# Varying a nanobody against a NIPSNAP domain-containing protein

The target is a NIPSNAP domain-containing protein from Actinomycetes.

Target sequence: MTAYELRIYEAATGKMALLKDALRELAAPLMAEYGMRIAGLWSTTDDRVLYWVVEHHGTGDPDANWHGFHEDPRWTKGLAERTKGDSFVAGTQSIPLAGVAGFPPW

Starting nanobody, numbered sequentially: QVQLQESGGGLVQAGGSLRLSCAASGTISSIRNAGWYRQAPGKEREFVATITSSGKAEYADSVKGRFTISRDNAKNTVYLQMNSLKPEDTAVYYCAVILDTGGGLGFEPFYWGQGTQVTVSS

Folding the sequences together gives this model.
């Protein structure tokens, strides 16, 4: 069973480009190794907030997938090196989603 | 409000050791990830060490083998043991943490300490 979540990231002032780079270059490839795929990623037209959907594959537990990802040294060291302790986000939210019958997630 | 307090800095001779502490208060959340960063005068802040909730540590190349990050989850406290200190290690050291607020998310906001000065004399 595929699980989805909507993630809403408010970029910290001046950090949106760095946030997008980190998602594309660091997070997305590693997420794939933990049973997660970015199904879509959008910014608001004022480029202040990212809306993105994560697909959790198979019968994988989303919490276990994220835990594994957060424990991976490629992520923890890469994040520390890129951010140097300055948050790229001012706020985050996650909303679990279910597919609606007749509307394929493809 | 979440507050972080670093302590343990000071003046030490080259080759000496210091142990930094960073205690989180004002929250019921556990620390998920923590790190130490440092900033020397006239330089950009740089990564020193990071530690996960399970205790997996990573280090900057410049400190690997000399510094050890650790944590005490019961005290919501993170430590940096600094051995074989060099004058190049002179900086203000900052603790930054990501709290475990549920949701398991990647780029949660960091909470910062005020910094503690480490000065290594030759």
């Amino acid at each position: 069973m595929t699980a989805y979540e909507l993630r809403i990231y408010e970029a910290a002032t001046g950090k949106m480009a760095l946030l997008k780079d980190a998602l594309r270059e660091l997070a997305a490839p590693l997420m794939a190794e933990y049973g997660m795929r970015i199904a879509g990623l959008w910014s608001t037209t004022d480029d202040r907030v990212l809306y993105w959907v994560v697909e959790h594959h198979g019968t994988g537990d989303p919490d276990a997938n994220w835990h594994g990802f957060h424990e991976d040294p490629r992520w923890t060291k890469g994040l520390a090196e890129r951010t140097k302790g300055d948050s790229f986000v001012a706020g985050t939210q996650s909303i679990p989603l279910a597919g609606v019958a007749g509307f394929p997630p493809w | 409000q979440v507050q972080l307090q670093e302590s343990g800095g000071g003046l030490v001779q080259a080759g000496g050791s210091l142990r930094l502490s960073c205690a989180a208060s004002g929250t019921i959340s556990s620390i998920r990830n923590a790190g130490w960063y440092r900033q020397a005068p006239g330089k950009e802040r740089e990564f020193v060490a990071t530690i996960t909730s399970s205790g997996k540590a990573e280090y900057a190349d410049s400190v690997k083998g000399r510094f050890t990050i650790s944590r005490d989850n019961a005290k919501n406290t993170v430590y940096l043991q600094m051995n074989s200190l060099k004058p190049e290690d002179t900086a203000v050291y900052y603790c930054a943490v990501i709290l475990d607020t549920g949701g398991g998310l990647g780029f949660e906001p960091f909470y910062w300490g005020q910094g503690t000065q480490v000065t290594v004399s030759s």

All structures and binding outcomes here come from prediction rather than measurement.

## 1. Glutamine in place of Glu58

Once glutamine replaced Glu58 in the binder's CDR2, the predicted interaction persisted essentially unaltered. Both side chains packed against the target's Pro73 and Lys77, which suggests that the negative charge was dispensable. The starting design remained the parent.

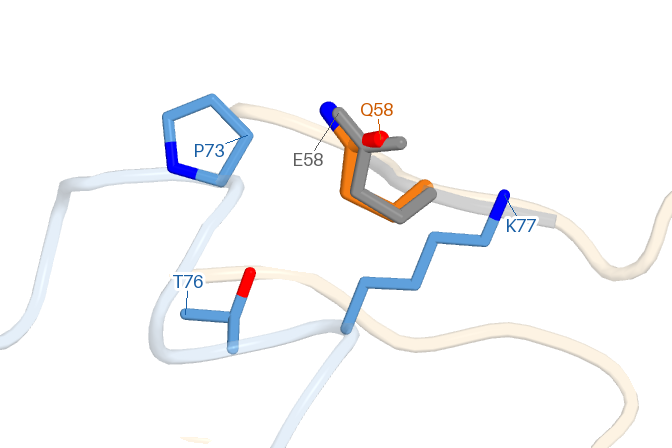
Glutamine (orange) in place of Glu58 (gray), with target residues Pro73, Thr76 and Lys77 (blue). Dashes in these pictures mark polar contacts in a single prediction; the text follows the consensus of the predictions, so the two can differ.

## 2. Tryptophan in place of Gly106

With tryptophan tried in place of Gly106 in CDR3, modelled binding held steady. The glycine had only grazed the target, whereas the large ring lay against its Glu5, Arg7, Trp66 and Ser94. However, the binder's Phe107 lost target Leu19 and Ala22, so gains and losses may have cancelled. The parent was retained.

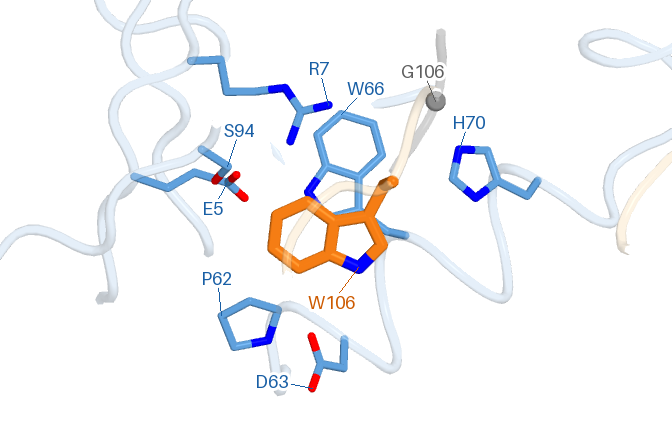
Tryptophan in place of Gly106, with the old binder overlaid on the new pose, near target Glu5, Arg7, Trp66 and Ser94.

## 3. Alanine in place of Gly103

The complex bearing alanine in place of Gly103 was likely no tighter or looser than the parent's. This CDR3 position had brushed the target's Arg7, and the added methyl group extended that only to a faint touch on Trp66. The change was not kept.

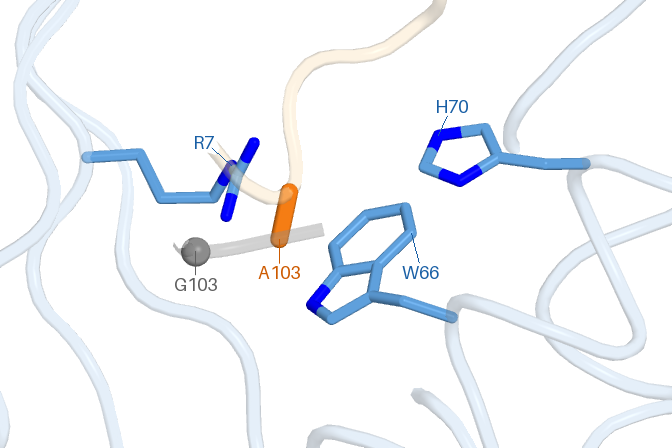
Alanine in place of Gly103, beside target Arg7, Trp66 and His70.

## 4. Arginine in place of Pro109

The variant with arginine in place of Pro109 matched the parent in predicted affinity. The CDR3 proline had packed on the target's Val89, while arginine merely skimmed Ser87 and Val89. A new hydrogen bond from the binder's Arg32 to target His70 may have offset that loss. The parent stayed the same.

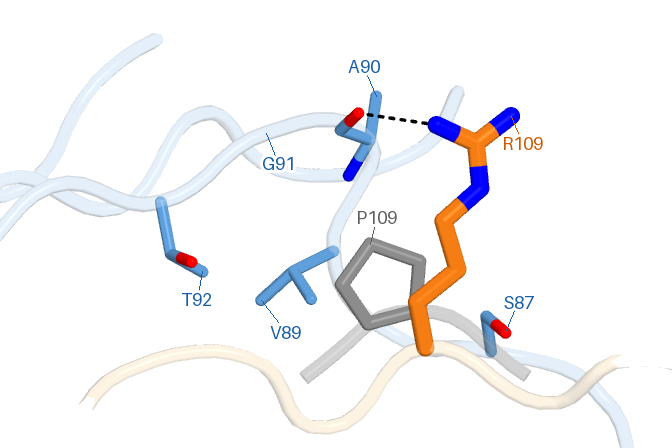
Arginine in place of Pro109, near target Ser87, Val89 and Thr92.

## 5. Lysine in place of Phe110

Judged against the parent, lysine in place of Phe110 conferred improved predicted binding. The phenylalanine had packed on the target's Thr83 and Gly85 and made a backbone hydrogen bond to Ser87. Lysine kept only light contact with Thr83 and Gly85.

The benefit probably arose elsewhere. In the same CDR3 loop, Leu105 left the target's Arg7 for the hydrophobic Leu23 and Ala27, while Phe107 gave up Tyr9 and Leu23. The binder's Arg32 also gained a hydrogen bond to target His70. Removing the ring may have let the loop settle differently. This variant became the parent.

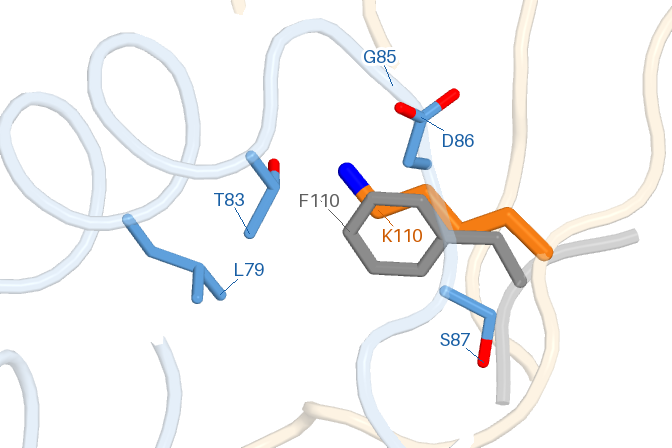
Lysine in place of Phe110, near target Thr83, Gly85, Asp86 and Ser87.

## 6. Leucine in place of Phe107

With leucine in place of Phe107, the binder was expected to bind about as tightly. The CDR3 ring had occupied a largely hydrophobic patch that included the target's Leu19, Ala22, Trp75, Leu79, Phe88 and Val89. Leucine covered less, touching Tyr9, Leu79 and Val89, but preserved the backbone hydrogen bond to Ser87. A smaller nonpolar group apparently sufficed, although Phe107 was retained.

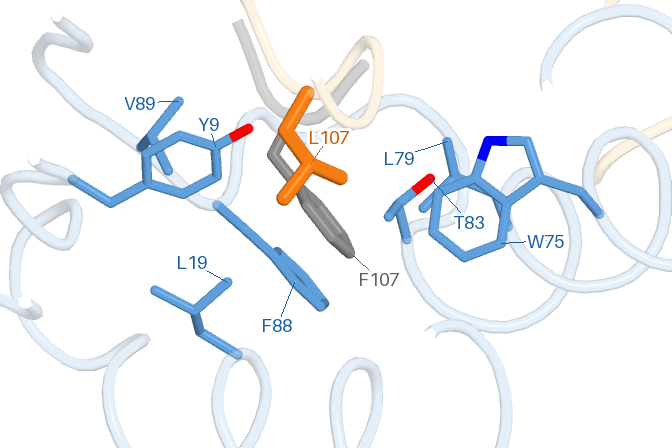
Leucine in place of Phe107, among target Tyr9, Leu19, Trp75, Leu79, Phe88 and Val89.

## 7. Threonine in place of Tyr59

Once threonine was introduced in place of Tyr59, the predicted interaction strengthened. Before and after, this CDR2 position made a hydrogen bond to the target's Lys77 through its backbone, so the contacts do not explain the gain. Thr59 joined Lys110 in the new parent.

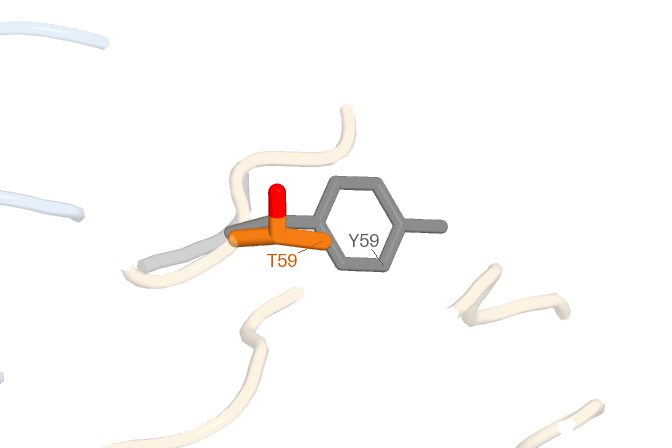
Threonine in place of Tyr59, with no target residue near enough to draw.

## 8. Methionine in place of Phe107

When methionine was tried in place of Phe107, binding held steady in the model. The flexible side chain kept the target's Leu19, Leu79, Phe88 and Val89 and exchanged Thr83 for Trp75, while the backbone bond to Ser87 survived. As with leucine, the patch seemed to accept hydrophobic bulk without an aromatic ring. The parent was unchanged.

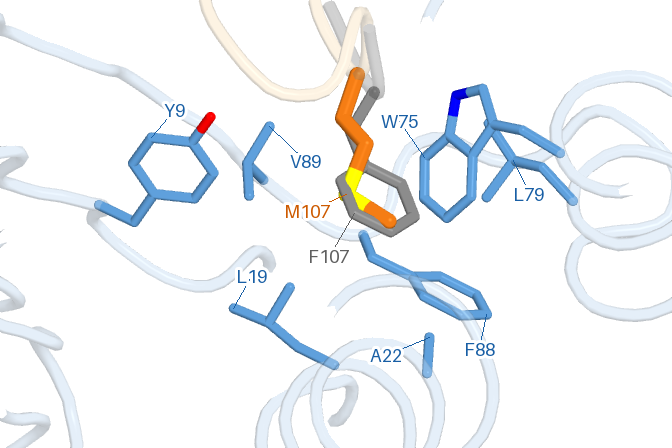
Methionine in place of Phe107, among target Leu19, Trp75, Leu79, Phe88 and Val89.

## 9. Arginine in place of Ser53

The complex with arginine in place of Ser53 was likely about as tight as the parent's. In CDR2, serine had bonded to the target's Glu71 through both its hydroxyl and its backbone. Arginine kept only the backbone bond and formed no salt bridge, despite its complementary charge. The hydroxyl thus appeared expendable, but the change was not adopted.

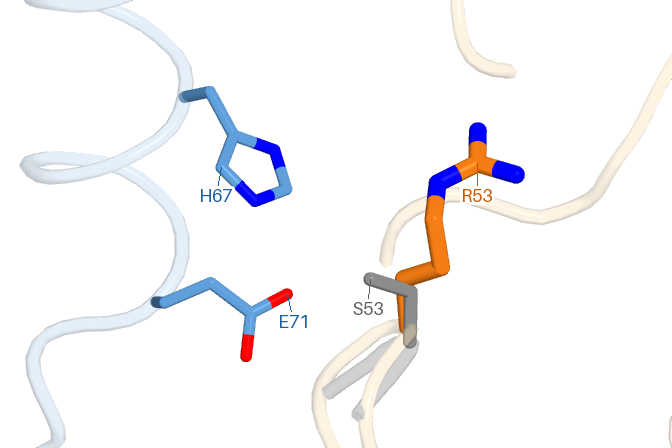
Arginine in place of Ser53, near target His67 and Glu71.

## 10. Leucine in place of Glu58

For the variant with leucine in place of Glu58, predicted affinity fell far below the parent's. Leucine still packed on the target's Pro73 and Lys77, so the contacts give no clear cause. Since glutamine had been tolerated in an earlier parent, a polar tip may matter beside the charged lysine. Glu58 stayed.

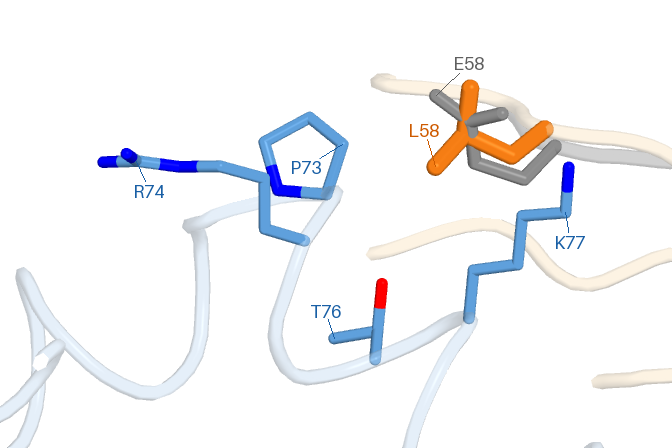
Leucine in place of Glu58, near target Pro73, Arg74, Thr76 and Lys77.

## 11. Tyrosine in place of Gly106

Compared with the parent, tyrosine in place of Gly106 diminished predicted binding. Glycine had just brushed the target's Leu79, whereas tyrosine packed on Tyr9, Leu23, Ala27, Trp52, Trp66, Phe69 and Trp75. Yet this was the pocket that the binder's Leu105 already used, and Leu105 lost its backbone hydrogen bond to target Trp75.

The ring may have competed with its neighbour, unlike the earlier tryptophan, which lay mostly on other residues. The change was discarded.

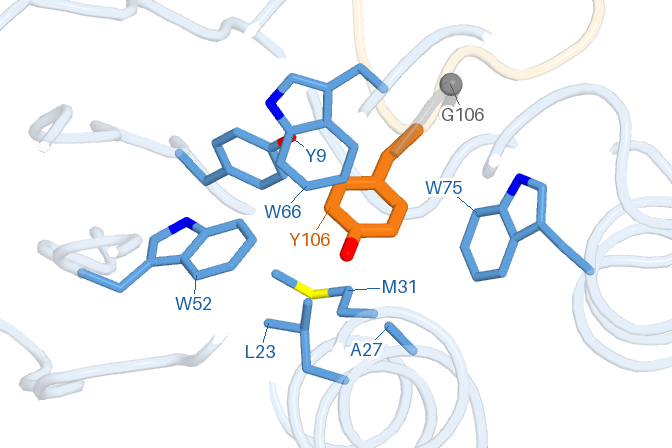
Tyrosine in place of Gly106, among target Tyr9, Leu23, Ala27, Trp52, Trp66 and Trp75.

## 12. Tyrosine in place of Gly102

With tyrosine in place of Gly102, the binder was expected to bind much less tightly. The glycine had lightly touched the target's His70, and tyrosine found no stable partner. Meanwhile, the binder's Arg32 stopped packing on His70, and Leu105 lost its backbone bond to target Tyr9. CDR3 may need glycine's flexibility or small size here, and the parent kept it.

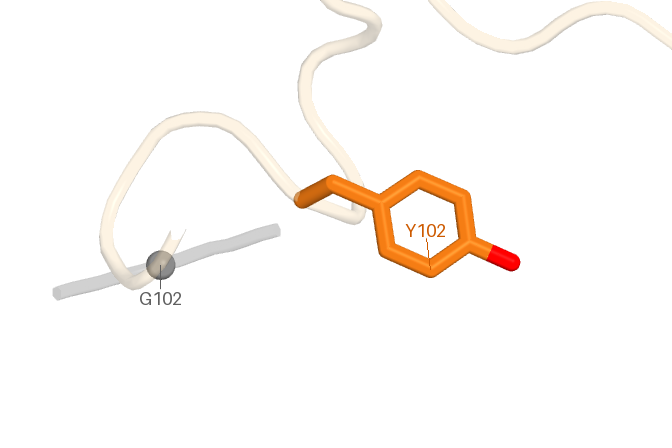
Tyrosine in place of Gly102, with the old binder overlaid on the new pose and no target residue near enough to draw.

## 13. Valine in place of Leu105

Once valine took the place of Leu105, the predicted interaction weakened sharply. Leucine had filled the target's largely aromatic pocket, with backbone hydrogen bonds to Tyr9 and Trp75. Valine lost that packing and those bonds, only grazing Arg7, His70 and Thr92. Being shorter and branched nearer the backbone, it probably could not anchor CDR3 in the pocket. Leu105 was retained.

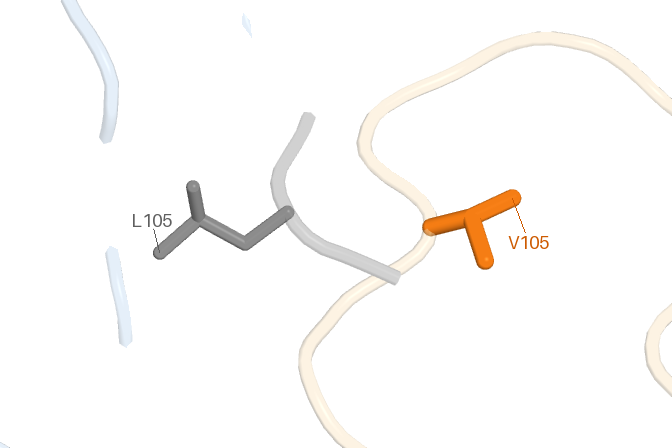
Valine in place of Leu105, with the old binder overlaid on the new pose and no target residue near enough to draw.

## 14. Phenylalanine in place of Ser54

When phenylalanine was tried in place of Ser54, modelled binding dropped steeply. The CDR2 serine had hydrogen-bonded to the target's Glu71. Phenylalanine made a backbone bond to that residue and packed against it, but a nonpolar ring is probably a poor substitute for a hydroxyl beside a carboxylate. The parent stood.

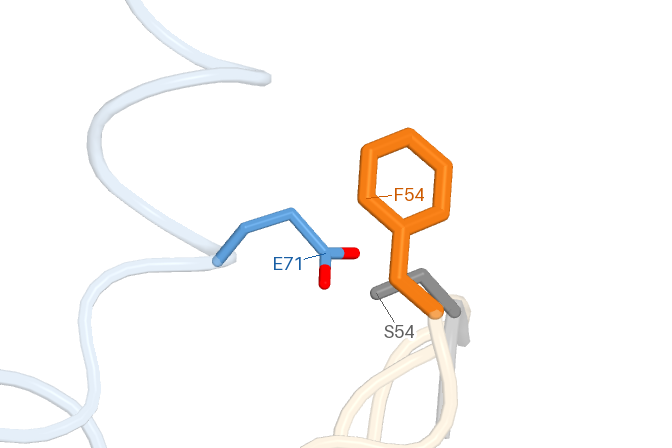
Phenylalanine in place of Ser54, beside target Glu71.

## 15. Arginine in place of Lys110

The complex bearing arginine in place of Lys110 was likely tighter than the parent's. Lysine had hardly reached the target's Gly85, whereas arginine packed against it. The binder's Phe107 also gained backbone-to-backbone hydrogen bonds with target Phe88 and Val89, and Pro109 came to rest on Ser87. Both side chains are positive, so the gain plausibly came from a better seating of CDR3 along this target loop. Arg110 was carried forward with Thr59.

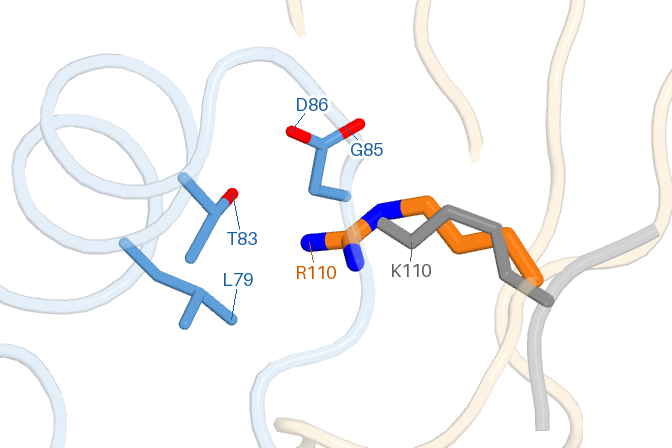
Arginine in place of Lys110, near target Leu79, Thr83, Gly85 and Asp86.

## 16. Tryptophan in place of Thr52

The variant with tryptophan in place of the binder's Thr52 had far lower predicted affinity than the parent. Threonine had packed on and hydrogen-bonded to the target's Glu71. The variant could not be placed reliably on the target, so its contacts are unknown, though the ring may have been too bulky for this part of CDR2. It was not kept.

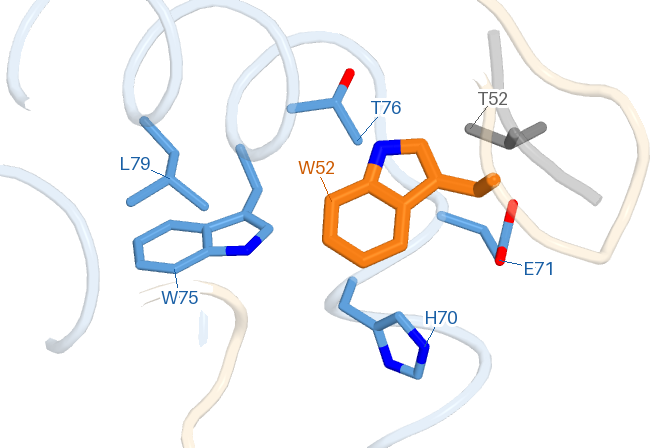
Tryptophan in place of Thr52, near target His70, Glu71, Trp75, Thr76 and Leu79.

## What this target wants from a binder

The best design carried threonine in place of Tyr59 and arginine in place of Phe110. Its interface was modelled confidently, and its predicted binding was far better than the starting design's.

Final sequence: QVQLQESGGGLVQAGGSLRLSCAASGTISSIRNAGWYRQAPGKEREFVATITSSGKAETADSVKGRFTISRDNAKNTVYLQMNSLKPEDTAVYYCAVILDTGGGLGFEPRYWGQGTQVTVSS

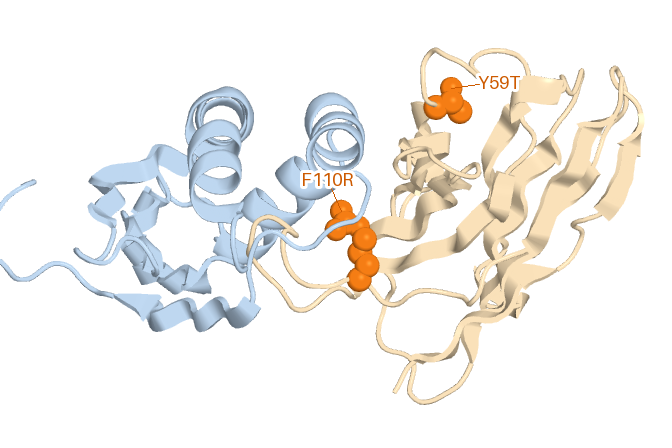
The final complex, with the target pale blue, the binder pale orange and the changed side chains as orange spheres.

In CDR3, the predictions favored leucine at 105, in the pocket lined by the target's Tyr9, Leu23, Trp66 and Trp75. Position 107 suited a hydrophobic side chain against target Leu19, Leu79, Phe88 and Val89, with phenylalanine, leucine and methionine performing similarly. At 110, arginine beside target Gly85 was preferred to lysine, and lysine to phenylalanine.

In CDR2, the predictions favored small hydroxyl-bearing residues at 52 and 54 facing the target's Glu71, a polar residue at 58, and threonine over tyrosine at 59. The framework contributed too, although it was never varied: the binder's Tyr37 and Phe47 packed around target Ala80, and its Glu44, Arg45 and Asp61 formed salt bridges with target Lys84, Asp86 and Lys77, respectively.

The predictions argued against large rings at binder positions 52, 54 and 102, leucine at 58 and valine at 105. Rings at 106 added contacts without improving predicted binding, so extra bulk appears best avoided where it could unseat Leu105 or Phe107.